# Reshaping a nanobody against holo-[acyl-carrier-protein] synthase

The target, holo-[acyl-carrier-protein] synthase from the PVC group of bacteria: MKGRGIRGIGIDLVENDRMEAVIERWGARFKDKVFSPAEQAYCDSKGFPAQHYAGRFAIKEAVTKALGTGMGPLVAWRDIEVERDENTGAPSVRLSPRVRRMIGSGEILVSLSHTRRYAVAQALWIAPASRQRGGSRN

The starting nanobody: QVQLAESGGGLVQPGGSLRLSCSASGGTGSILEMGWYRQAPGKQRELVASIDPLDPTDTNYADSVKGRFTISRDNVEKRVYLEMNNLKPEDTAVYYCNAYTTIGDYWGQGTQVTVSS

This is the structural model for those sequences.
């Protein structure tokens, strides 16, 4: 466990009002491309859905920056699912099989913070340990 | 820091055609929407057409250009086009490429389109 290196880092900043405007303009077609049904159900249940959509968008962007790929043919929006720890409220990501294969037994750690106007997310790509049991979830 | 580069403007006769091009670089993955705006002398800048960066079939047009102008994008590159057909003198304006991002708006320097006999 000790000595695991950071392979990449990403950060992304999203204005909540800008996310709201895009969702209003493009509707379900935009939401369905970026967010899973579970992610949409969570965000839509909140008093200010745009804040939660902005947070998940920022996390996904930060992850692709940490991987060095950006969003595109290697990593698509739906390859990254944002989950929430029920006890702590902390975000985590579940990766599709193809992105999991890209990083092997490595890990993606994320963090998220909000104000009324902004969402900011950070992602770290942690290298596999040389002799560690798999830490990934499938 | 998205950078936008426009091309394709010029002088044409009424009824003519032009194709504008805009390429985006830097800040990739932050763009939520791309589009074309225009501004004629003494008038406010107005939306001409916009396209969802994730779905090329999701487009929006000003009523004054529907059926004559087509916005599209290159699947391979971050490039957006405006195909302008059956041009009229009232289409004369400076045309600006716009990228609406998660943290701000970015604009090209503009390209002049002049429709005159």
């Amino acid at each position: 466990m000790k000595g695991r290196g950071i392979r990449g880092i990403g950060i992304d900043l999203v204005e909540n009002d800008r996310m709201e405007a895009v969702i209003e303009r493009w509707g379900a077609r935009f939401k369905d491309k970026v967010f899973s049904p579970a992610e949409q159900a969570y965000c839509d249940s909140k008093g200010f859905p745009a804040q939660h959509y902005a947070g998940r968008f920022a996390i996904k962007e930060a992850v692709t920056k940490a991987l060095g790929t950006g969003m595109g043919p290697l990593v698509a929006w739906r390859d990254i699912e944002v989950e929430r720890d029920e006890n702590t409220g902390a975000p985590s990501v579940r990766l599709s099989p193809r992105v999991r294969r890209m990083i092997g037994s490595g890990e993606i750690l994320v963090s998220l913070s909000h104000t009324r106007r902004y969402a900011v997310a950070q992602a770290l790509w942690i290298a596999p340990a040389s002799r560690q049991r798999g830490g990934s979830r499938n | 820091q998205v950078q936008l580069a426009e091309s394709g403007g010029g002088l044409v006769q009424p009824g003519g055609s032009l194709r504008l091009s805009c390429s985006a670089s830097g800040g990739t993955g932050s763009i939520l929407e791309m589009g074309w705006y225009r501004q004629a002398p003494g008038k406010q800048r107005e939306l001409v057409a916009s396209i969802d960066p994730l779905d090329p079939t999701d487009t929006n047009y000003a009523d004054s250009v529907k059926g004559r102008f087509t916005i599209s994008r290159d699947n391979v590159e971050k490039r957006v086009y405006l195909e302008m057909n059956n041009l009229k003198p009232e289409d004369t304006a400076v045309y600006y490429c716009n990228a609406y991002t998660t943290i701000g708006d970015y604009w090209g320097q503009g390209t002049q389109v002049t429709v005159s006999s």

The site was mostly helical. The target's V22, W26, F30, F57 and W77 offered a hydrophobic surface, accompanied by the positive charges of R18, R25, R29 and K33 and a strand carrying L13 and V14. The binder's CDR1 loop lay against target V22, R25, W26 and F57, its CDR2 met the stretch from W26 to K33, and its CDR3 reached R18 and the strand.

All structures and effects here came from a prediction model, not from measurement, and real binding may differ. Each step tried one swap on the working design, the best binder found up to that point.

1. S30->E put a negative charge in the binder's CDR1, where serine had grazed target D12 and E61. Under this swap, predicted affinity fell. The variant had no reliable pose, though repulsion from those two acidic residues is a plausible cause. Serine stayed.

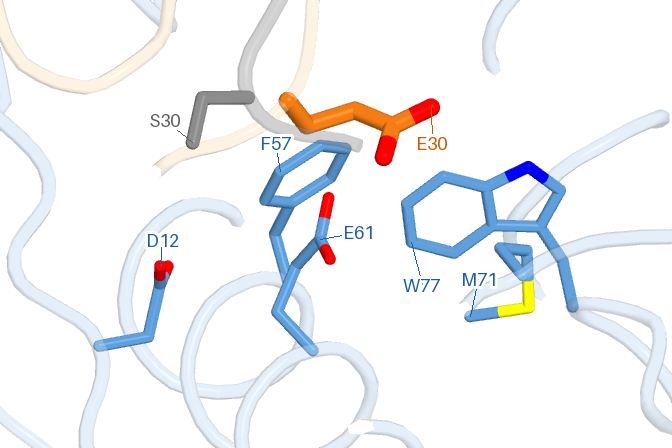
S30->E near target D12, F57, E61, M71 and W77, with the old side chain gray, the new one orange and the target's residues blue. The close-ups each come from a single predicted structure, whose polar contacts are dashed; the text follows the consensus of the predictions, so the two can differ.

2. L32->I altered the CDR1 leucine that rested on target V22 and F57. With isoleucine, the binder was predicted to hold the target less firmly, and leucine was retained. The model could not place the variant with confidence. Isoleucine is equally greasy but branches closer to the backbone, so shape probably mattered here.

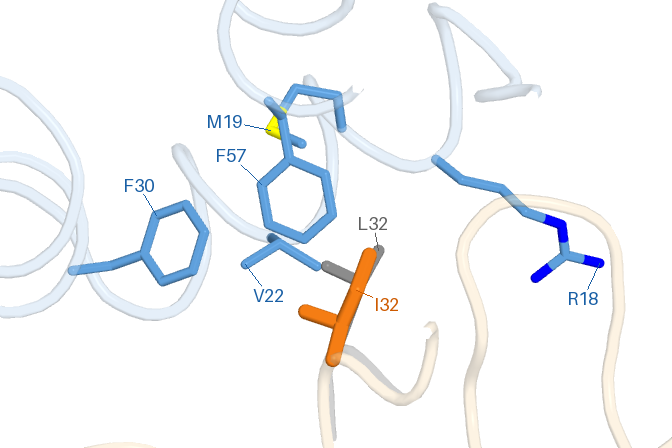
L32->I among target R18, M19, V22, F30 and F57.

3. Y100->I removed a CDR3 ring that lay against target R18 and V22. The swap seemed to hurt modelled binding and was dropped. No dependable pose emerged, but a flat ring can lie along an arginine in a way that a short, branched side chain may fail to copy.

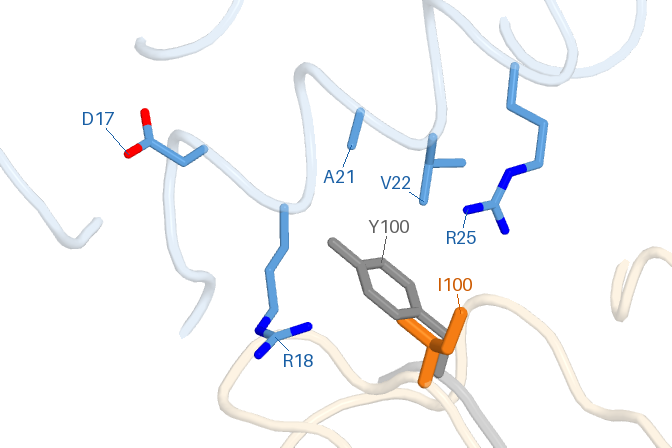
Y100->I beside target D17, R18, A21, V22 and R25.

4. G29->D gave an acidic side chain to a CDR1 position that had no lasting contact with the target. Computed affinity stayed about level, so the working design kept glycine. Aspartate found no steady partner either, which may be why it made little difference.

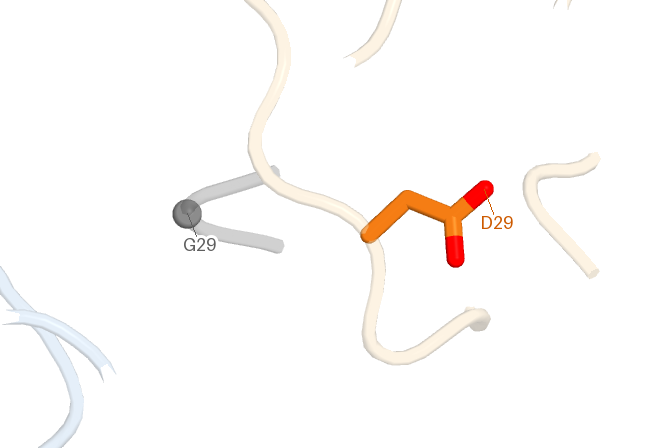
G29->D, with no target residue near enough to draw.

5. I103->F enlarged the CDR3 residue that leaned on L13 in the target's strand. With phenylalanine, the binder was expected to hold on far less firmly, and the swap was discarded. Its pose was uncertain. The rigid ring may have been too bulky for the space beside the strand.

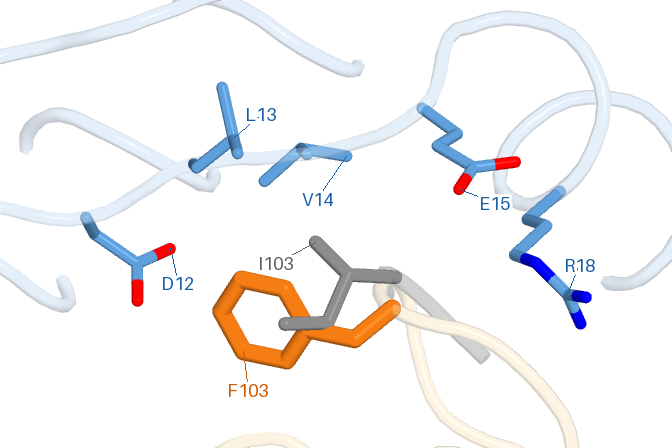
I103->F near target D12, L13, V14, E15 and R18.

6. S30->F placed an aromatic ring where the binder's serine had only brushed target D12 and E61. This seemed to help predicted binding, and it entered the working design. The pose shifted, and the ring nestled among target F30, K33, V34, F57 and W77. Binder L32 traded target F57 for W26, and binder L54 traded W77 for R29. Binder D52 gained a salt bridge to target R29, while binder D55 stopped packing against K33. Burying a ring in this largely hydrophobic pocket probably drove the gain, although the rearrangement may have contributed.

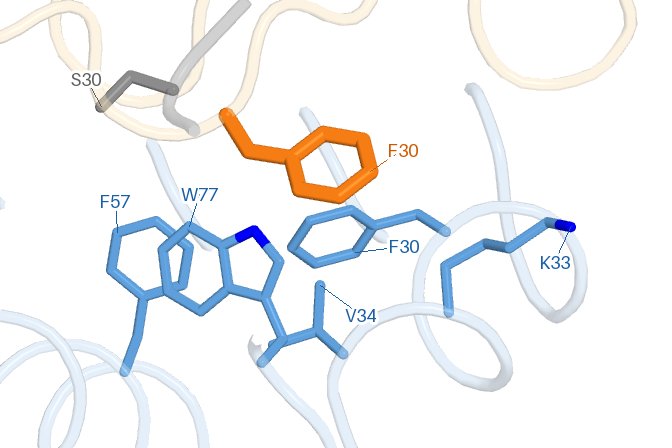
Binder swap S30->F with target F30, K33, V34, F57 and W77.

7. G29->F added a second ring next door, where the binder's glycine now skimmed target F57, E61 and W77. Under this swap, modelled affinity moved downward, and glycine stayed. The new ring made no steady contact and the pose shifted. Binder F30 lost target F30, K33 and V34 and met E61 instead. Binder T28 gained a backbone hydrogen bond to target K65 and binder L32 regained F57, but these apparently could not make up for disturbing the pocket.

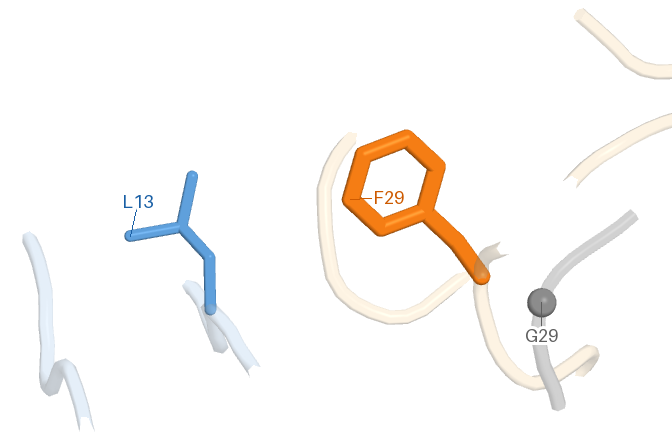
G29->F shown with target L13.

8. T101->Y changed a CDR3 threonine whose backbone formed a hydrogen bond with target R18. With tyrosine, the binder's predicted hold was far weaker, so threonine remained. There was no trustworthy pose to inspect. Since the original contact ran through the backbone, the side chain may have mattered mainly for shaping the loop.

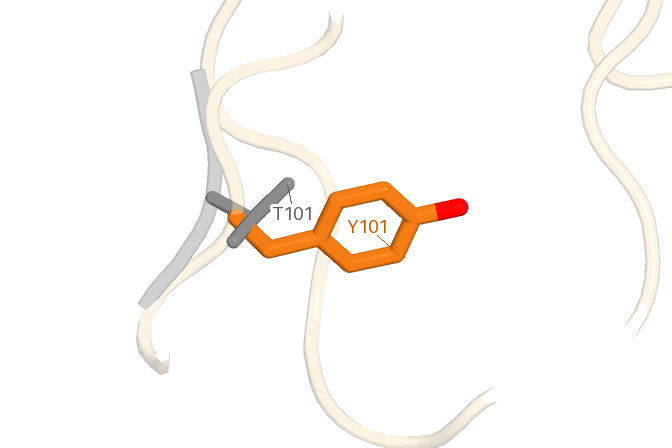
T101->Y, with no target residue within drawing range.

9. D105->Y exchanged a CDR3 aspartate, in light contact with target R18, for an uncharged ring. The swap appeared to hurt computed binding and was set aside. Tyrosine also only grazed R18, and that arginine lost both its packing with binder Y100 and its hydrogen bond to the backbone of binder G104. The negative charge may have helped keep R18 seated against the loop.

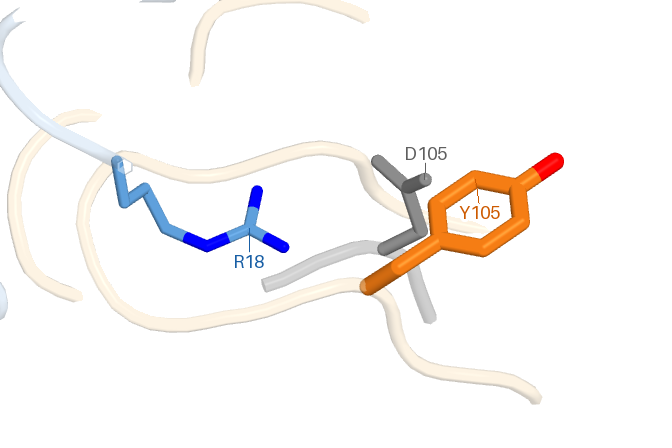
D105->Y beside target R18.

10. T101->E put an acid at the binder position whose backbone bonded to target R18. Predicted affinity dropped steeply, and the swap was rejected. The model settled on no clear pose. A charge opposite to the arginine's was apparently no substitute for whatever threonine did within the loop.

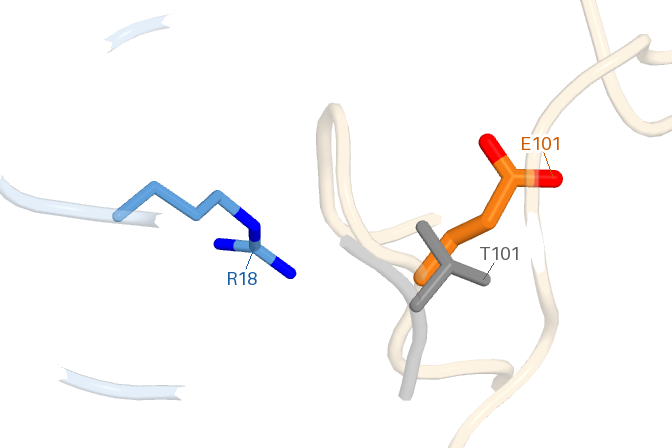
T101->E beside target R18.

11. G29->A added just a methyl group to the binder glycine lying near target F57, E61 and W77. With alanine, the binder held the target far less firmly in the model, and glycine was kept. No reliable pose explained why alanine cost more than phenylalanine. Aspartate had been tolerated before S30->F, so the shifted pose may have created a need for glycine's backbone freedom.

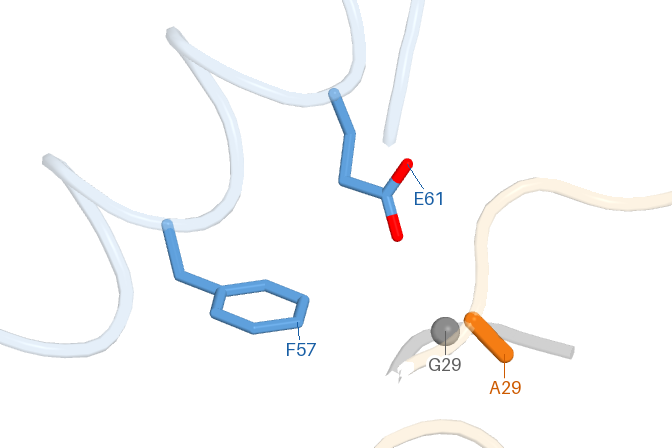
G29->A near target F57 and E61.

12. L32->P replaced the binder leucine now packed against target V22, W26 and F30. This seemed to hurt predicted binding badly and was not carried forward. The variant could not be placed confidently. Proline has less reach and constrains the backbone, so it probably spoiled both the packing and the shape of CDR1.

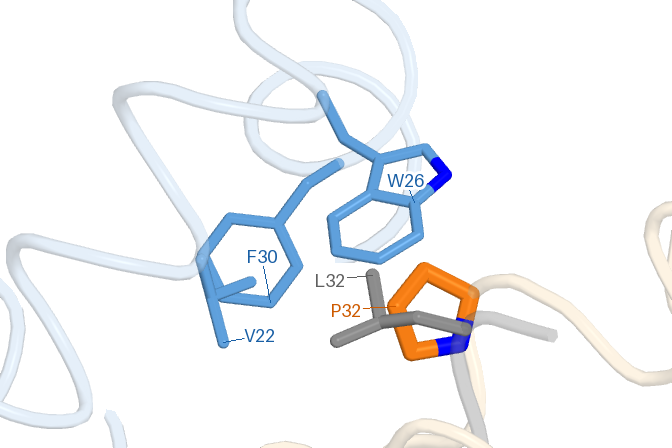
L32->P with target V22, W26 and F30.

13. T101->I kept threonine's branching but removed its hydroxyl, at the binder residue whose backbone met target R18. Under this swap, computed affinity fell sharply, and threonine stayed. Again the pose was unresolved. With aromatic, acidic and aliphatic replacements all faring poorly, the loop probably depended on threonine's small size, its hydroxyl or both.

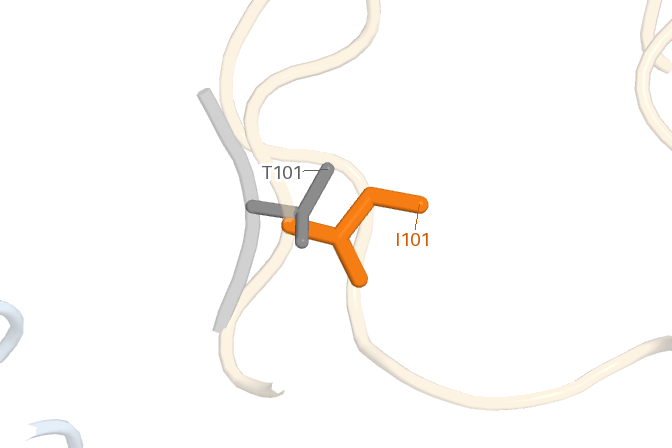
T101->I, with no target residue close enough to show.

14. T102->V replaced a hydroxyl with a methyl on a CDR3 residue that sat against target V22, F30 and F57. With valine, the binder was predicted to hold the target more firmly, and this became the working design. Valine kept all three contacts and added a backbone hydrogen bond to target R18, although binder D58 lost its salt bridge to target R29. A nonpolar side chain of nearly the same shape probably suited this greasy patch because it avoided burying a hydroxyl.

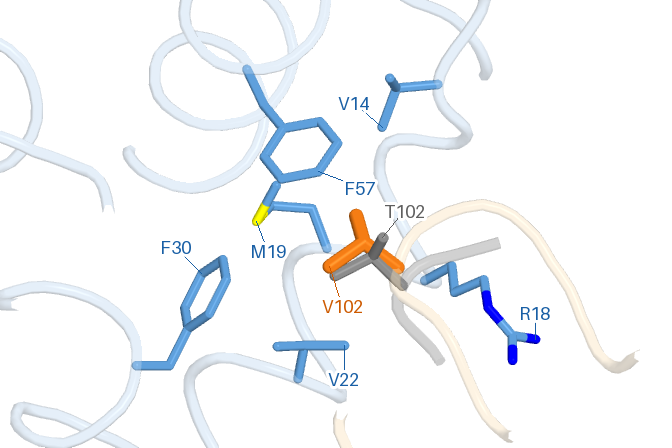
T102->V among target V14, R18, M19, V22, F30 and F57.

15. G29->N changed the binder glycine whose backbone by now formed a hydrogen bond with target E61. The swap seemed to weaken modelled binding and was dropped. Asparagine bonded to the backbone of target M71 instead. Target W26 gained a hydrogen bond to the backbone of binder L32 but lost one to D52, and target R29 regained binder D58 but lost L54. The net loss again suggested that glycine fitted this pose best.

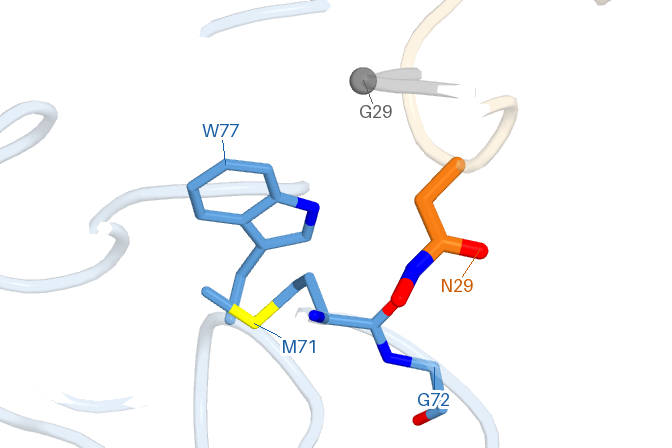
G29->N near target M71, G72 and W77.

16. P53->V replaced a CDR2 proline that had no steady contact with the target. Under this swap, predicted affinity rose greatly, and valine joined the working design. It made no steady contact either, so the contacts did not explain the gain. Removing proline's constraint may have let its binder neighbors, D52 and L54, sit against the target with less strain.

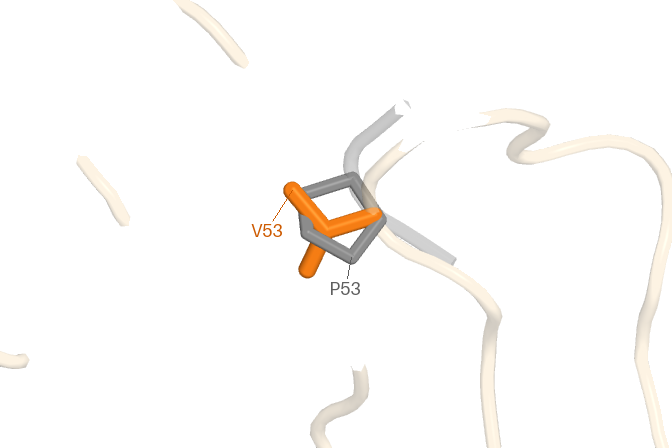
P53->V, with no target residue near enough to draw.

17. L32->I was tried on the updated binder, whose leucine touched target V22, W26 and F30. With isoleucine, the expected hold was far weaker, and leucine stayed. Isoleucine kept target V22 and W26 but lost F30, while binder L54 came off target K33 and binder V102 came off V22. As in step 2, the position of the branch probably made for a poorer fit.

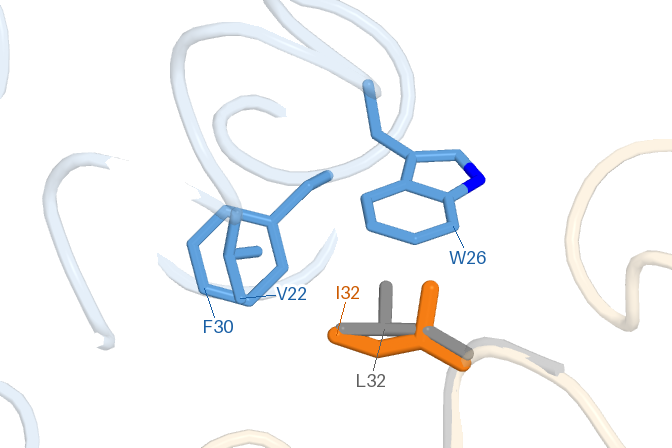
L32->I with target V22, W26 and F30.

18. D105->Y removed a binder aspartate that now formed a salt bridge with target R18. The swap seemed to hurt predicted binding, and aspartate was kept. Tyrosine found no lasting contact, and R18 lost its packing with binder Y100 and its hydrogen bonds to the backbones of T101 and V102. As in step 9, the acid appeared to position the arginine for the rest of CDR3.

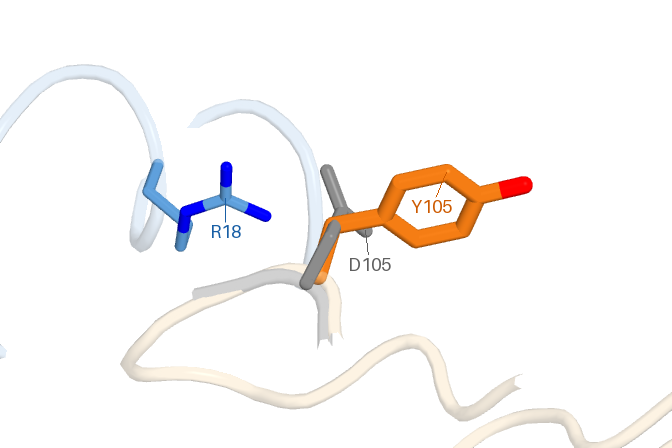
D105->Y shown with target R18.

The best design carried S30->F + P53->V + T102->V and was predicted to bind far better than the start: QVQLAESGGGLVQPGGSLRLSCSASGGTGFILEMGWYRQAPGKQRELVASIDVLDPTDTNYADSVKGRFTISRDNVEKRVYLEMNNLKPEDTAVYYCNAYTVIGDYWGQGTQVTVSS

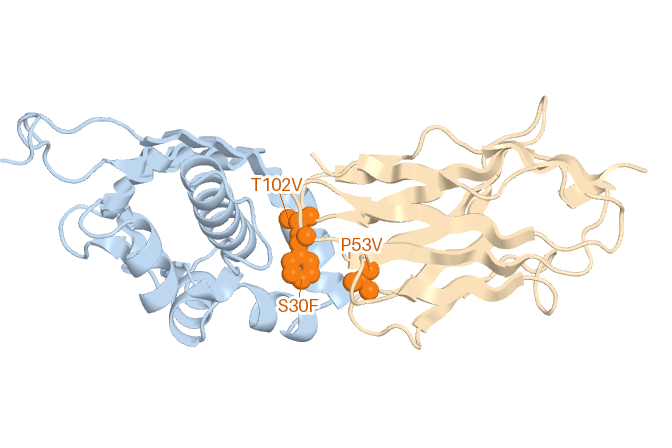
The final complex, with the target pale blue, the binder pale orange and the side chains changed by S30->F + P53->V + T102->V as orange spheres.

Against this target, the predictions favored well-fitted hydrophobic side chains on the helical surface. Phenylalanine at binder position 30 filled the pocket of target F30, K33, V34, F57 and W77. Leucine at 32 and valine at 102 shared target V22 and F30, and binder L54 covered W26, R29, F30 and K33. Valine was strongly preferred to proline at binder position 53, even without a steady contact.

Around that core, the favored design answered the target's polar groups. Binder E33 paired with target R25, and binder D52 formed a hydrogen bond with W26, though neither was varied. Target R18 was held by an acid at binder position 105, a tyrosine at 100 and the CDR3 backbone.

The predictions argued against tyrosine at binder position 105, isoleucine at 100, glutamate at 30, isoleucine or proline at 32 and, in the starting pose, phenylalanine at 103. They also favored leaving alone two small binder residues that met the target through their backbones: T101 and, once phenylalanine occupied the pocket, G29.